Scientist: The target is an HTH cro/C1-type domain-containing protein: MSKLKGYRVMLGLTQKELSDKLGISLQSYNNKETGKNAFNDRERLAIRDMVKQVKSDITIDELFYQD

The starting nanobody, numbered sequentially, is: QVQLQESGGGLVQAGGSLRLSCAASGNIFSFYYMGWYRQAPGKEREFVAGILEKDKYYYADSVKGRFTISRDNAKNTVYLQMNSLKPEDTAVYYCAVMDESTRDKYDDFVYWGQGTQVTVSS

In silico complex, binder last:
């Protein structure tokens, strides 16, 4: 399981719910979570800010670049 | 298809302990995630503790060292042991699980319980 997927699950959010929070389609979110496409800067920052409730010292590198 | 029932909440004085239980019933398979969340009046629901993939344990900073999440697979139950309780722990506590059958689908689903009230008096 990717670190991003693990943290999303711990937020208690489905892919649909997180895609809605980001303002993108479910399929767009899935392509990005599975590594087919890249998240943009706005999306990465929004996700990191949400994940801080699970891990307050979470970094962009851990979420997106250290799988 | 999965129903979750929290229990073990109540009124307790600061410094006290409570043990919450979350019993799962219905069409139950192995869960790859089990977690506890809480929501205080006027606040958003926040993460408390979780078990990911049987062996990865996570805690919110505010509860580390005081709360312990555990599971009993034979009873399909997840527990939250809450020690050294503080008035700021007062909230409705919810359990949530994600079922193994949805882990590889992008149409995943989270099952939620109805919640149990914990009130910590000073």
């Amino acid at each position: 399981m990717s670190k991003l997927k693990g943290y999303r699950v711990m937020l208690g959010l489905t892919q649909k719910e997180l895609s809605d929070k980001l303002g993108i389609s479910l399929q767009s979110y899935n392509n990005k979570e599975t590594g087919k496409n890249a998240f943009n800067d706005r999306e990465r920052l929004a996700i990191r800010d949400m994940v801080k409730q699970v891990k307050s010292d979470i970094t962009i590198d851990e979420l997106f670049y250290q799988d | 298809q999965v129903q979750l029932q929290e229990s073990g909440g109540g009124l307790v004085q600061a410094g006290g302990s409570l043990r919450l239980s979350c019993a799962a019933s219905g069409n139950i398979f192995s869960f790859y995630y089990m977690g506890w969340y809480r929501q205080a009046p006027g606040k958003e629901r926040e993460f408390v503790a979780g078990i990911l993939e049987k062996d990865k344990y996570y805690y919110a900073d505010s509860v580390k060292g005081r709360f312990t999440i555990s599971r009993d697979n034979a009873k399909n139950t997840v527990y939250l042991q809450m020690n050294s309780l503080k008035p700021e722990d007062t909230a409705v506590y919810y359990c949530a699980v994600m079922d193994e059958s949805t882990r590889d689908k992008y149409d995943d689903f989270v099952y939620w319980g109805q919640g149990t009230q914990v009130t910590v008096s000073s």

How does it sit?

Colleague: All structures and binding effects here are computed, not measured. The binder's Tyr33, Tyr37, Phe47, Leu52, Tyr58 and Met98 gather around the target's Gly6–Met10 helical stretch and nearby Val54. CDR3 also reaches target Arg8, Leu26 and Asn30.

Scientist: The first candidate is Glu53Trp/Tyr59Phe/Tyr106Asn. Glu53 touches target Met1, Tyr59 grazes Val54, and Tyr106 rests on Leu26 and Asn30. What would you expect?

Colleague: Probably weaker binding, so the starting design remains the current lead. Trp53 and Phe59 make no lasting contact. Asn106 keeps target Asn30 and hydrogen-bonds to Gln27 but leaves Leu26, perhaps a poor trade for nonpolar packing.

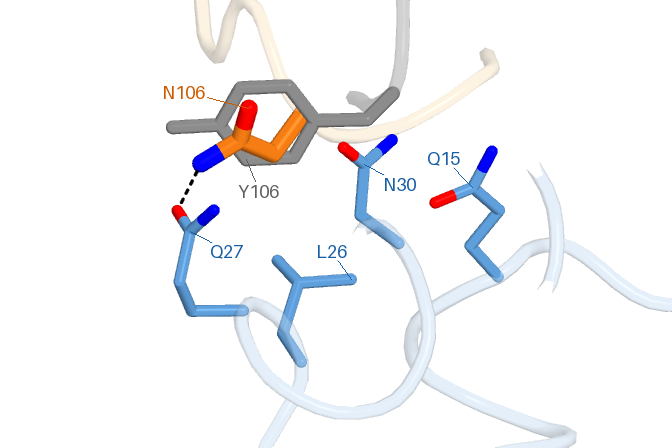
Tyr106Asn near target Leu26, Gln27 and Asn30, with the old side chain gray, the new orange and target residues blue. Throughout, dashed lines are the polar contacts of just the one model drawn; the text counts only contacts that most of the models share.

Scientist: Should I prioritize Tyr32Asp/Met34Arg/Lys105Pro? Only Tyr32, in CDR1, holds the target, at Met1 and Val9.

Colleague: Yes, predicted binding rises, making this the current lead. Asp32 keeps target Met1, Arg34 makes no steady contact, and Pro105 brushes Gln15 and Asn30. Elsewhere, Leu52 gains target Met10, Met98 gains Met1, and Asp108 forms a salt bridge with Lys5. Proline may stiffen CDR3, but no mutation can be credited alone.

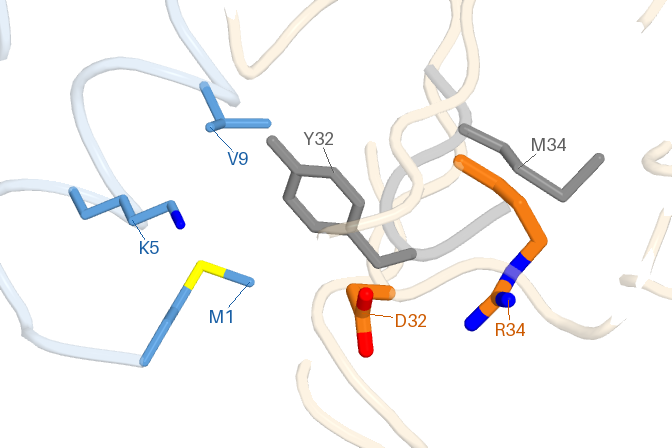
Tyr32Asp/Met34Arg with target Met1, Lys5 and Val9.

Scientist: Would Tyr57Ile/Met98Ile hold more firmly? Tyr57 has no steady contact, while Met98 in CDR3 lies against target Met1 and Val9.

Colleague: No, far less firmly in the prediction. Ile57 stays off the target, and the shorter Ile98 keeps only Val9. That small change hardly explains such a drop.

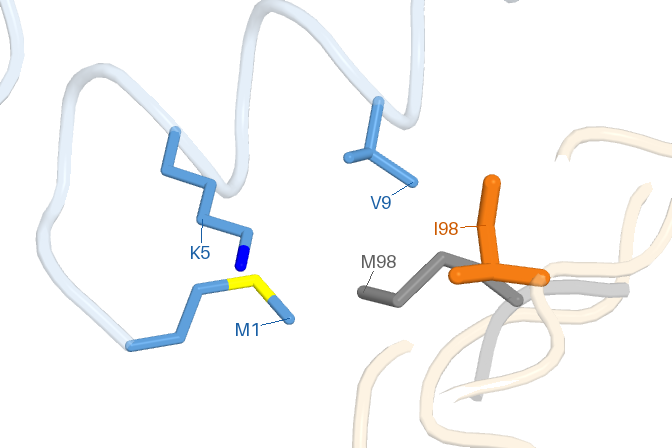
Met98Ile with target Met1, Lys5 and Val9.

Scientist: Does Tyr33Gly/Tyr58Asn tighten or loosen the modelled complex? Tyr33 covers target Val9 and Met10, and Tyr58 in CDR2 spans Tyr7, Met10 and Val54.

Colleague: It loosens it greatly, and the binder shifts. Gly33 only skims target Val9. Asn58 keeps Met10 and hydrogen-bonds to Val54's backbone but loses Tyr7. A small amide plausibly covers this hydrophobic patch poorly.

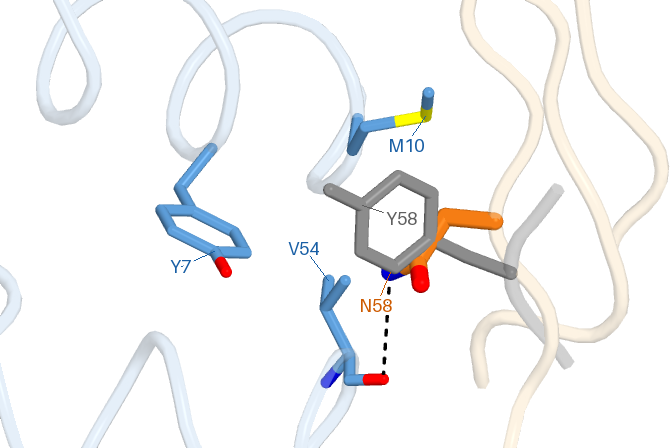
Tyr58Asn with target Tyr7, Met10 and Val54.

Scientist: What might Glu100Gln/Phe109His do? Both are in CDR3, where Glu100 forms a salt bridge with target Lys5 and Phe109 has no steady partner.

Colleague: Probably strengthen binding, and this becomes the current lead. The salt bridge goes and neither new residue holds the target, so the contacts leave the gain unexplained.

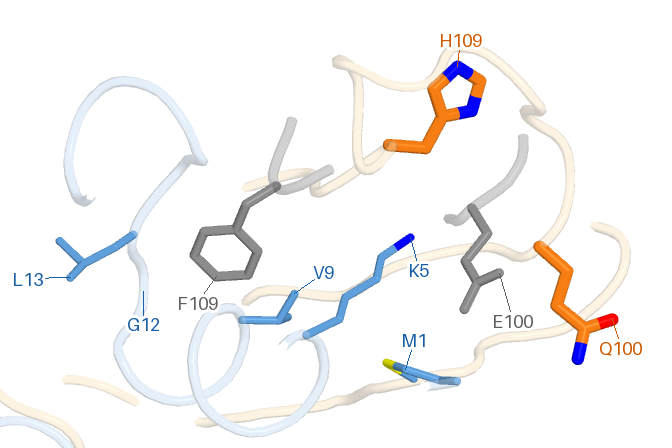
Glu100Gln/Phe109His with target Lys5, Val9 and Gly12.

Scientist: On this background, is Tyr57Ile/Met98Ile worth making? Tyr57 is still free, and Met98 still touches target Met1 and Val9.

Colleague: No, predicted binding again falls sharply. Ile98 loses target Met1, Tyr37 loses its hydrogen bond to Val9's backbone, and Trp112 leaves Gly12. Either mutation could be responsible.

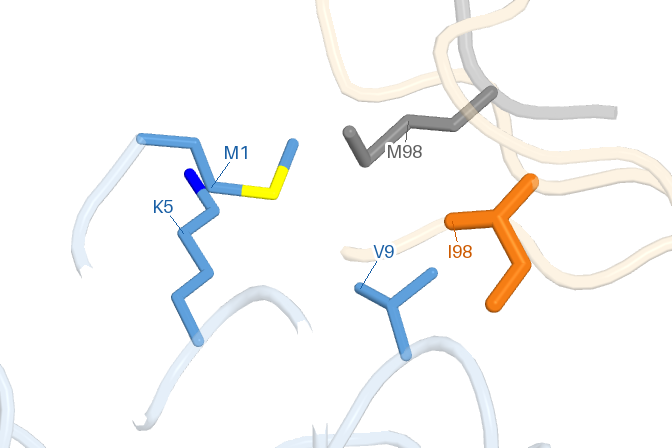
Met98Ile beside target Met1, Lys5 and Val9.

Scientist: Would Asp32Leu/Tyr58His/Met98Val grip better? Asp32 touches target Met1, Tyr58 covers Tyr7, Met10 and Val54, and Met98 meets Met1 and Val9.

Colleague: No, the modelled grip is much weaker. Leu32 keeps target Met1, Val98 keeps only Val9, and His58 exchanges Val54 for Lys55. The smaller, more polar ring may suit that patch less well.

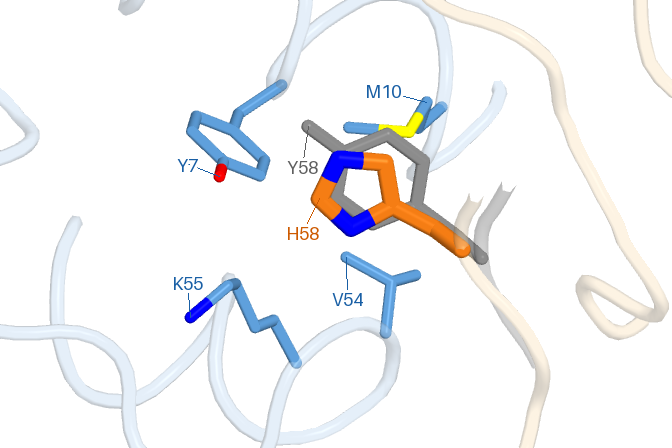
Tyr58His with target Tyr7, Met10, Val54 and Lys55.

Scientist: How does the modelled complex respond to Leu52Phe/Tyr106His? Leu52 in CDR2 sits on target Met1, Gly6 and Met10, and Tyr106 on Leu26 and Asn30.

Colleague: It loosens considerably. Phe52 swaps target Met10 for Val9, His106 loses Asn30, and Tyr58 comes off Val54. A bulky ring against the helix may displace its neighbours.

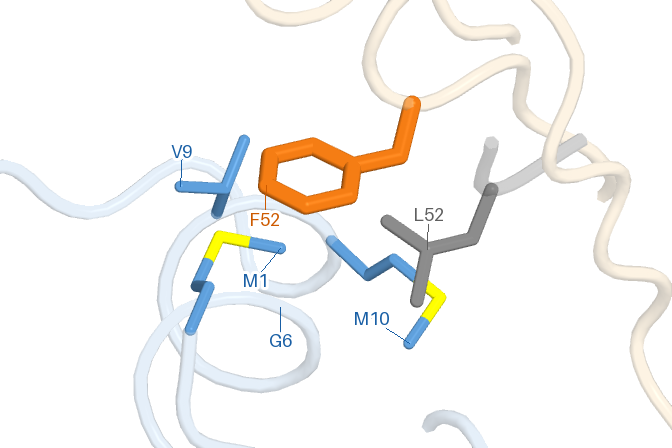
Leu52Phe with target Met1, Gly6, Val9 and Met10.

Scientist: What do you expect from Tyr33Gly/Met98Ile? Tyr33 lies on target Val9 and Met10, and Met98 on Met1 and Val9.

Colleague: Probably stronger binding, and it becomes the current lead. Gly33 scarcely touches the target, while Ile98 meets Val9 and Gly12. Tyr37 gains target Leu11 and Leu52 gains Val9, though some backbone hydrogen bonds disappear. Removing the ring may let the helix settle against these side chains. Both mutations appeared in poorer candidates, so their effects may depend on each other, or their earlier partners did the harm.

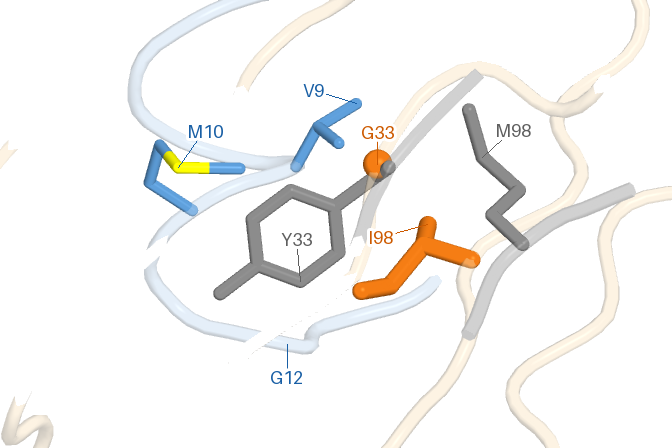
Tyr33Gly/Met98Ile with target Val9, Met10 and Gly12, the old binder laid onto the new pose.

Scientist: Should Gly33Val/Gly50Asp be a priority? Gly33 skims target Val9 and Met10, and Gly50 skims Met10.

Colleague: No, predicted binding falls steeply, with no reliable placement on the target. Added side chains may crowd the helix, and aspartate would put charge beside nonpolar Met10.

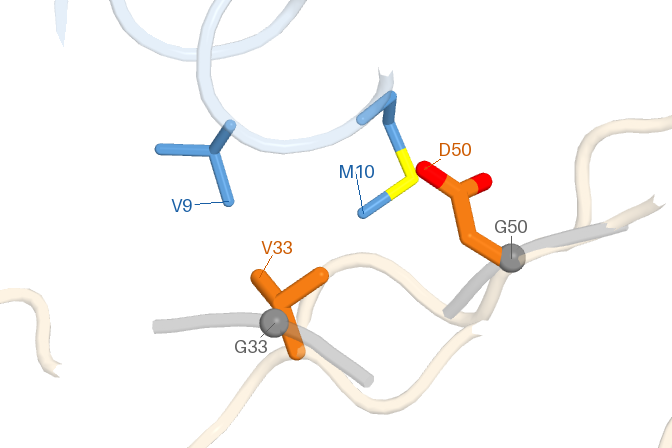
Gly33Val/Gly50Asp with target Val9 and Met10, the variant laid onto the earlier design's pose.

Scientist: Would Asp108Tyr/Val110Leu hold on more firmly? Asp108 now touches target Thr14 and hydrogen-bonds to Gln15's backbone and side chain. Val110 brushes Gly12, Leu13 and Thr14.

Colleague: No, far less firmly by the prediction, which finds no trustworthy arrangement. Tyrosine probably cannot reproduce aspartate's compact hydrogen bonding, and leucine may crowd the target's loop.

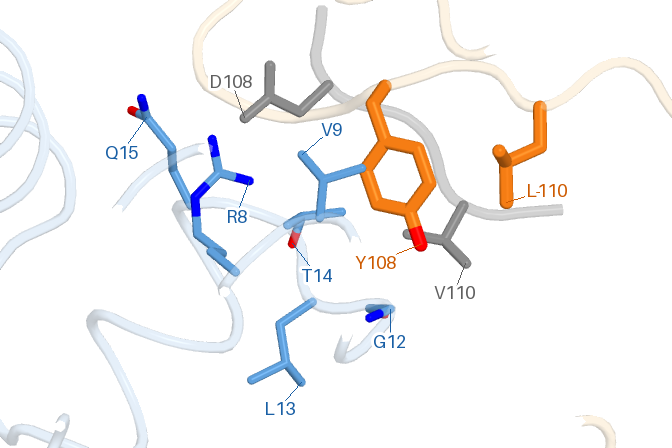
Asp108Tyr/Val110Leu with target Gly12, Leu13, Thr14 and Gln15.

Scientist: Does Asp32Ile/Glu53Ser tighten or loosen things? Both original residues touch target Met1.

Colleague: Neither; the modelled complex is about as stable, and the current lead stays. Ile32 moves to target Val9, and Ser53 just grazes Met1. Gln100 trades its hold on target Arg8 and Val9 for a hydrogen bond to Lys5. This edge seems adaptable.

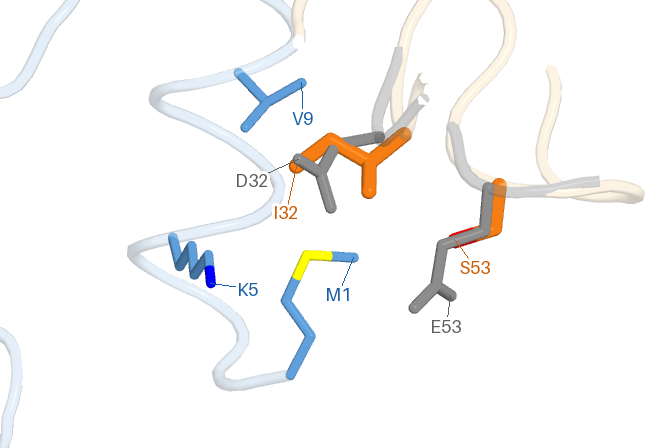
Asp32Ile/Glu53Ser with target Met1, Lys5 and Val9.

Scientist: What would Tyr58Gln/Tyr59Lys do? Tyr58 covers target Tyr7, Met10 and Val54, and Tyr59 grazes Val54.

Colleague: Probably weaken binding a great deal. Lys59 still grazes target Val54. Gln58 gains Lys55 and a hydrogen bond to Val54's backbone but loses Tyr7, and Phe47 loses its backbone bond to target Gln53. As with asparagine, a hydrogen bond seems not to replace the ring.

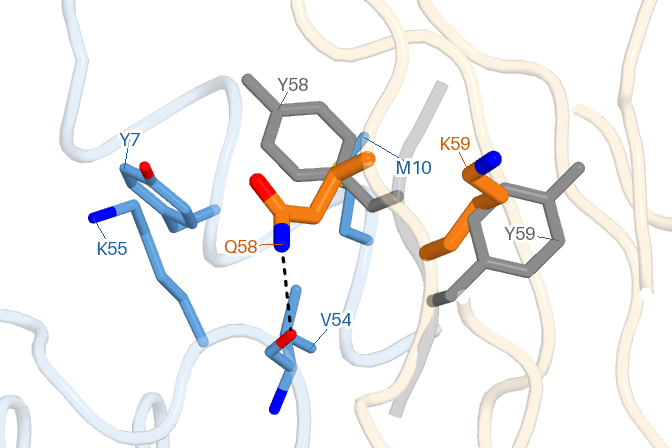
Tyr58Gln/Tyr59Lys with target Tyr7, Met10, Val54 and Lys55.

Scientist: Should I prioritize Tyr58Trp/Tyr59Met, replacing the same tyrosines on and beside that patch?

Colleague: No, predicted binding drops markedly. Trp58 and Met59 keep the same partners, but Leu52 loses target Val9 and Glu53 loses Met1. The larger ring may nudge CDR2 out of place, although losing Tyr59 could also matter.

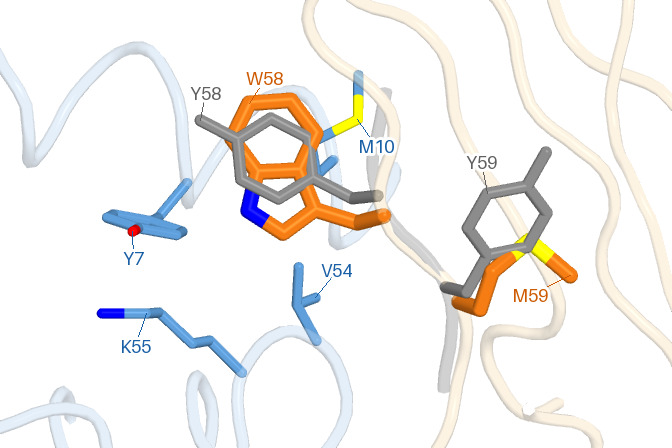
Tyr58Trp/Tyr59Met with target Tyr7, Met10 and Val54.

Scientist: Would Asp32Ile/Pro105Val/Tyr106Ile give a firmer hold? The old residues touch target Met1, Asn30 and Leu26, respectively.

Colleague: No, the predicted hold is about the same, so the current lead stands. Ile32 moves to target Val9, Val105 loses contact, and Ile106 covers Leu26 and Asn30. Asp107 gains hydrogen bonds to the target backbone at Gln15 and Lys16, perhaps offsetting contacts lost by Gln100 and Asp108.

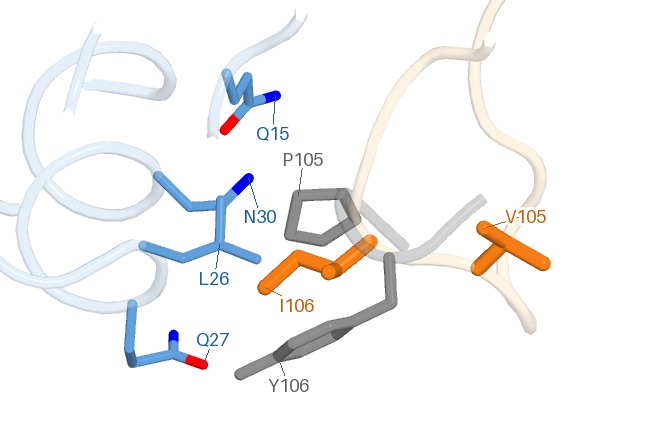
Pro105Val/Tyr106Ile with target Gln15, Leu26 and Asn30.

Scientist: In the model, is the complex tighter or looser with Tyr58Leu/Ile98Leu? Tyr58 spans target Tyr7, Met10 and Val54, and Ile98 touches Val9 and Gly12.

Colleague: Much looser. Leu58 loses target Val54, Leu98 loses Gly12, and Tyr37 leaves Leu11, while Asp32 gains a salt bridge to target Lys5. Shape appears to matter here as well as hydrophobicity.

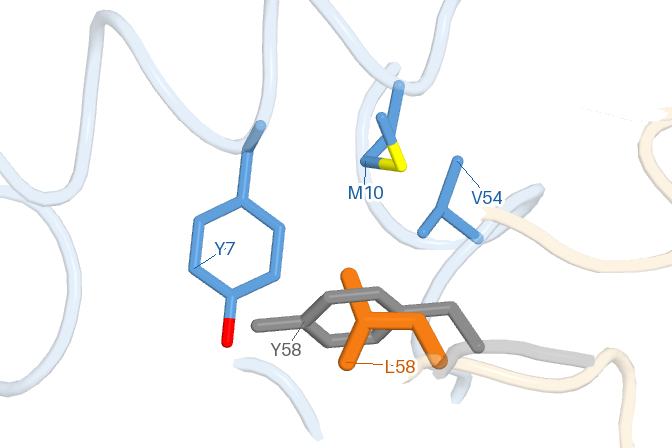
Tyr58Leu with target Tyr7, Met10 and Val54.

Scientist: What do you expect of Leu52Val/Tyr59Leu? Leu52 lies against target Met1, Gly6, Val9 and Met10, and Tyr59 grazes Val54.

Colleague: Probably much weaker binding. Leu59 still grazes target Val54, but Val52 loses Gly6 and Val9. Valine may be too short where phenylalanine seemed too bulky, though neither was tried alone.

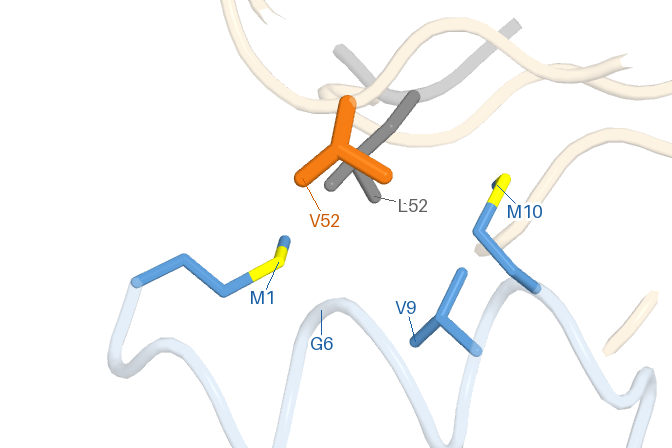
Leu52Val with target Met1, Gly6, Val9 and Met10.

Scientist: Which design comes out best?

Colleague: The one carrying Tyr32Asp/Tyr33Gly/Met34Arg/Met98Ile/Glu100Gln/Lys105Pro/Phe109His, predicted to bind far better than the start, with a confidently modelled interface: QVQLQESGGGLVQAGGSLRLSCAASGNIFSFDGRGWYRQAPGKEREFVAGILEKDKYYYADSVKGRFTISRDNAKNTVYLQMNSLKPEDTAVYYCAVIDQSTRDPYDDHVYWGQGTQVTVSS

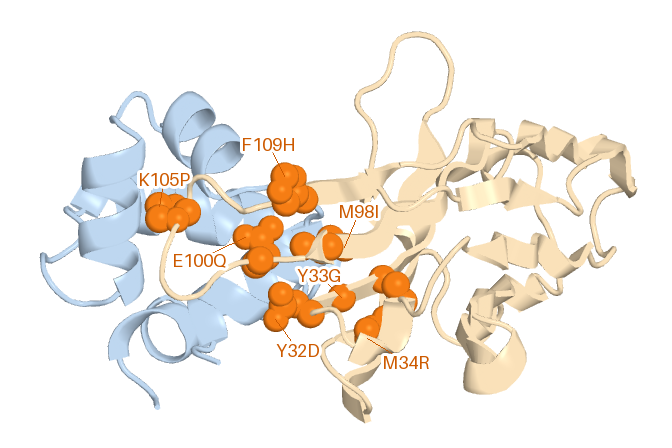
The final complex, target pale blue and binder pale orange, with side chains that differ from the start as orange spheres.

Scientist: So what does this target want from a binder?

Colleague: The predictions favor closely fitted nonpolar packing around target Val9 and Met10. That means Leu52 and Ile98 against the helix, glycines at 33 and 50 leaving room, and Tyr58 across target Tyr7, Met10 and Val54. Framework Tyr37 and Phe47, never varied, add packing and hydrogen bonds to target Met10 and Gln53.

Around that core, they favor a small hydrogen-bond acceptor, Asp108, at target Gln15, while Gln100 bonds to target Arg8. Binder positions 32, 53, 105 and 106 tolerate some substitutions.

They argue against replacing Tyr58 or Tyr59, resizing Leu52, filling both glycine sites, or adding bulk at 108 and 110. Since mutations always came in groups, these preferences are inferences about combinations.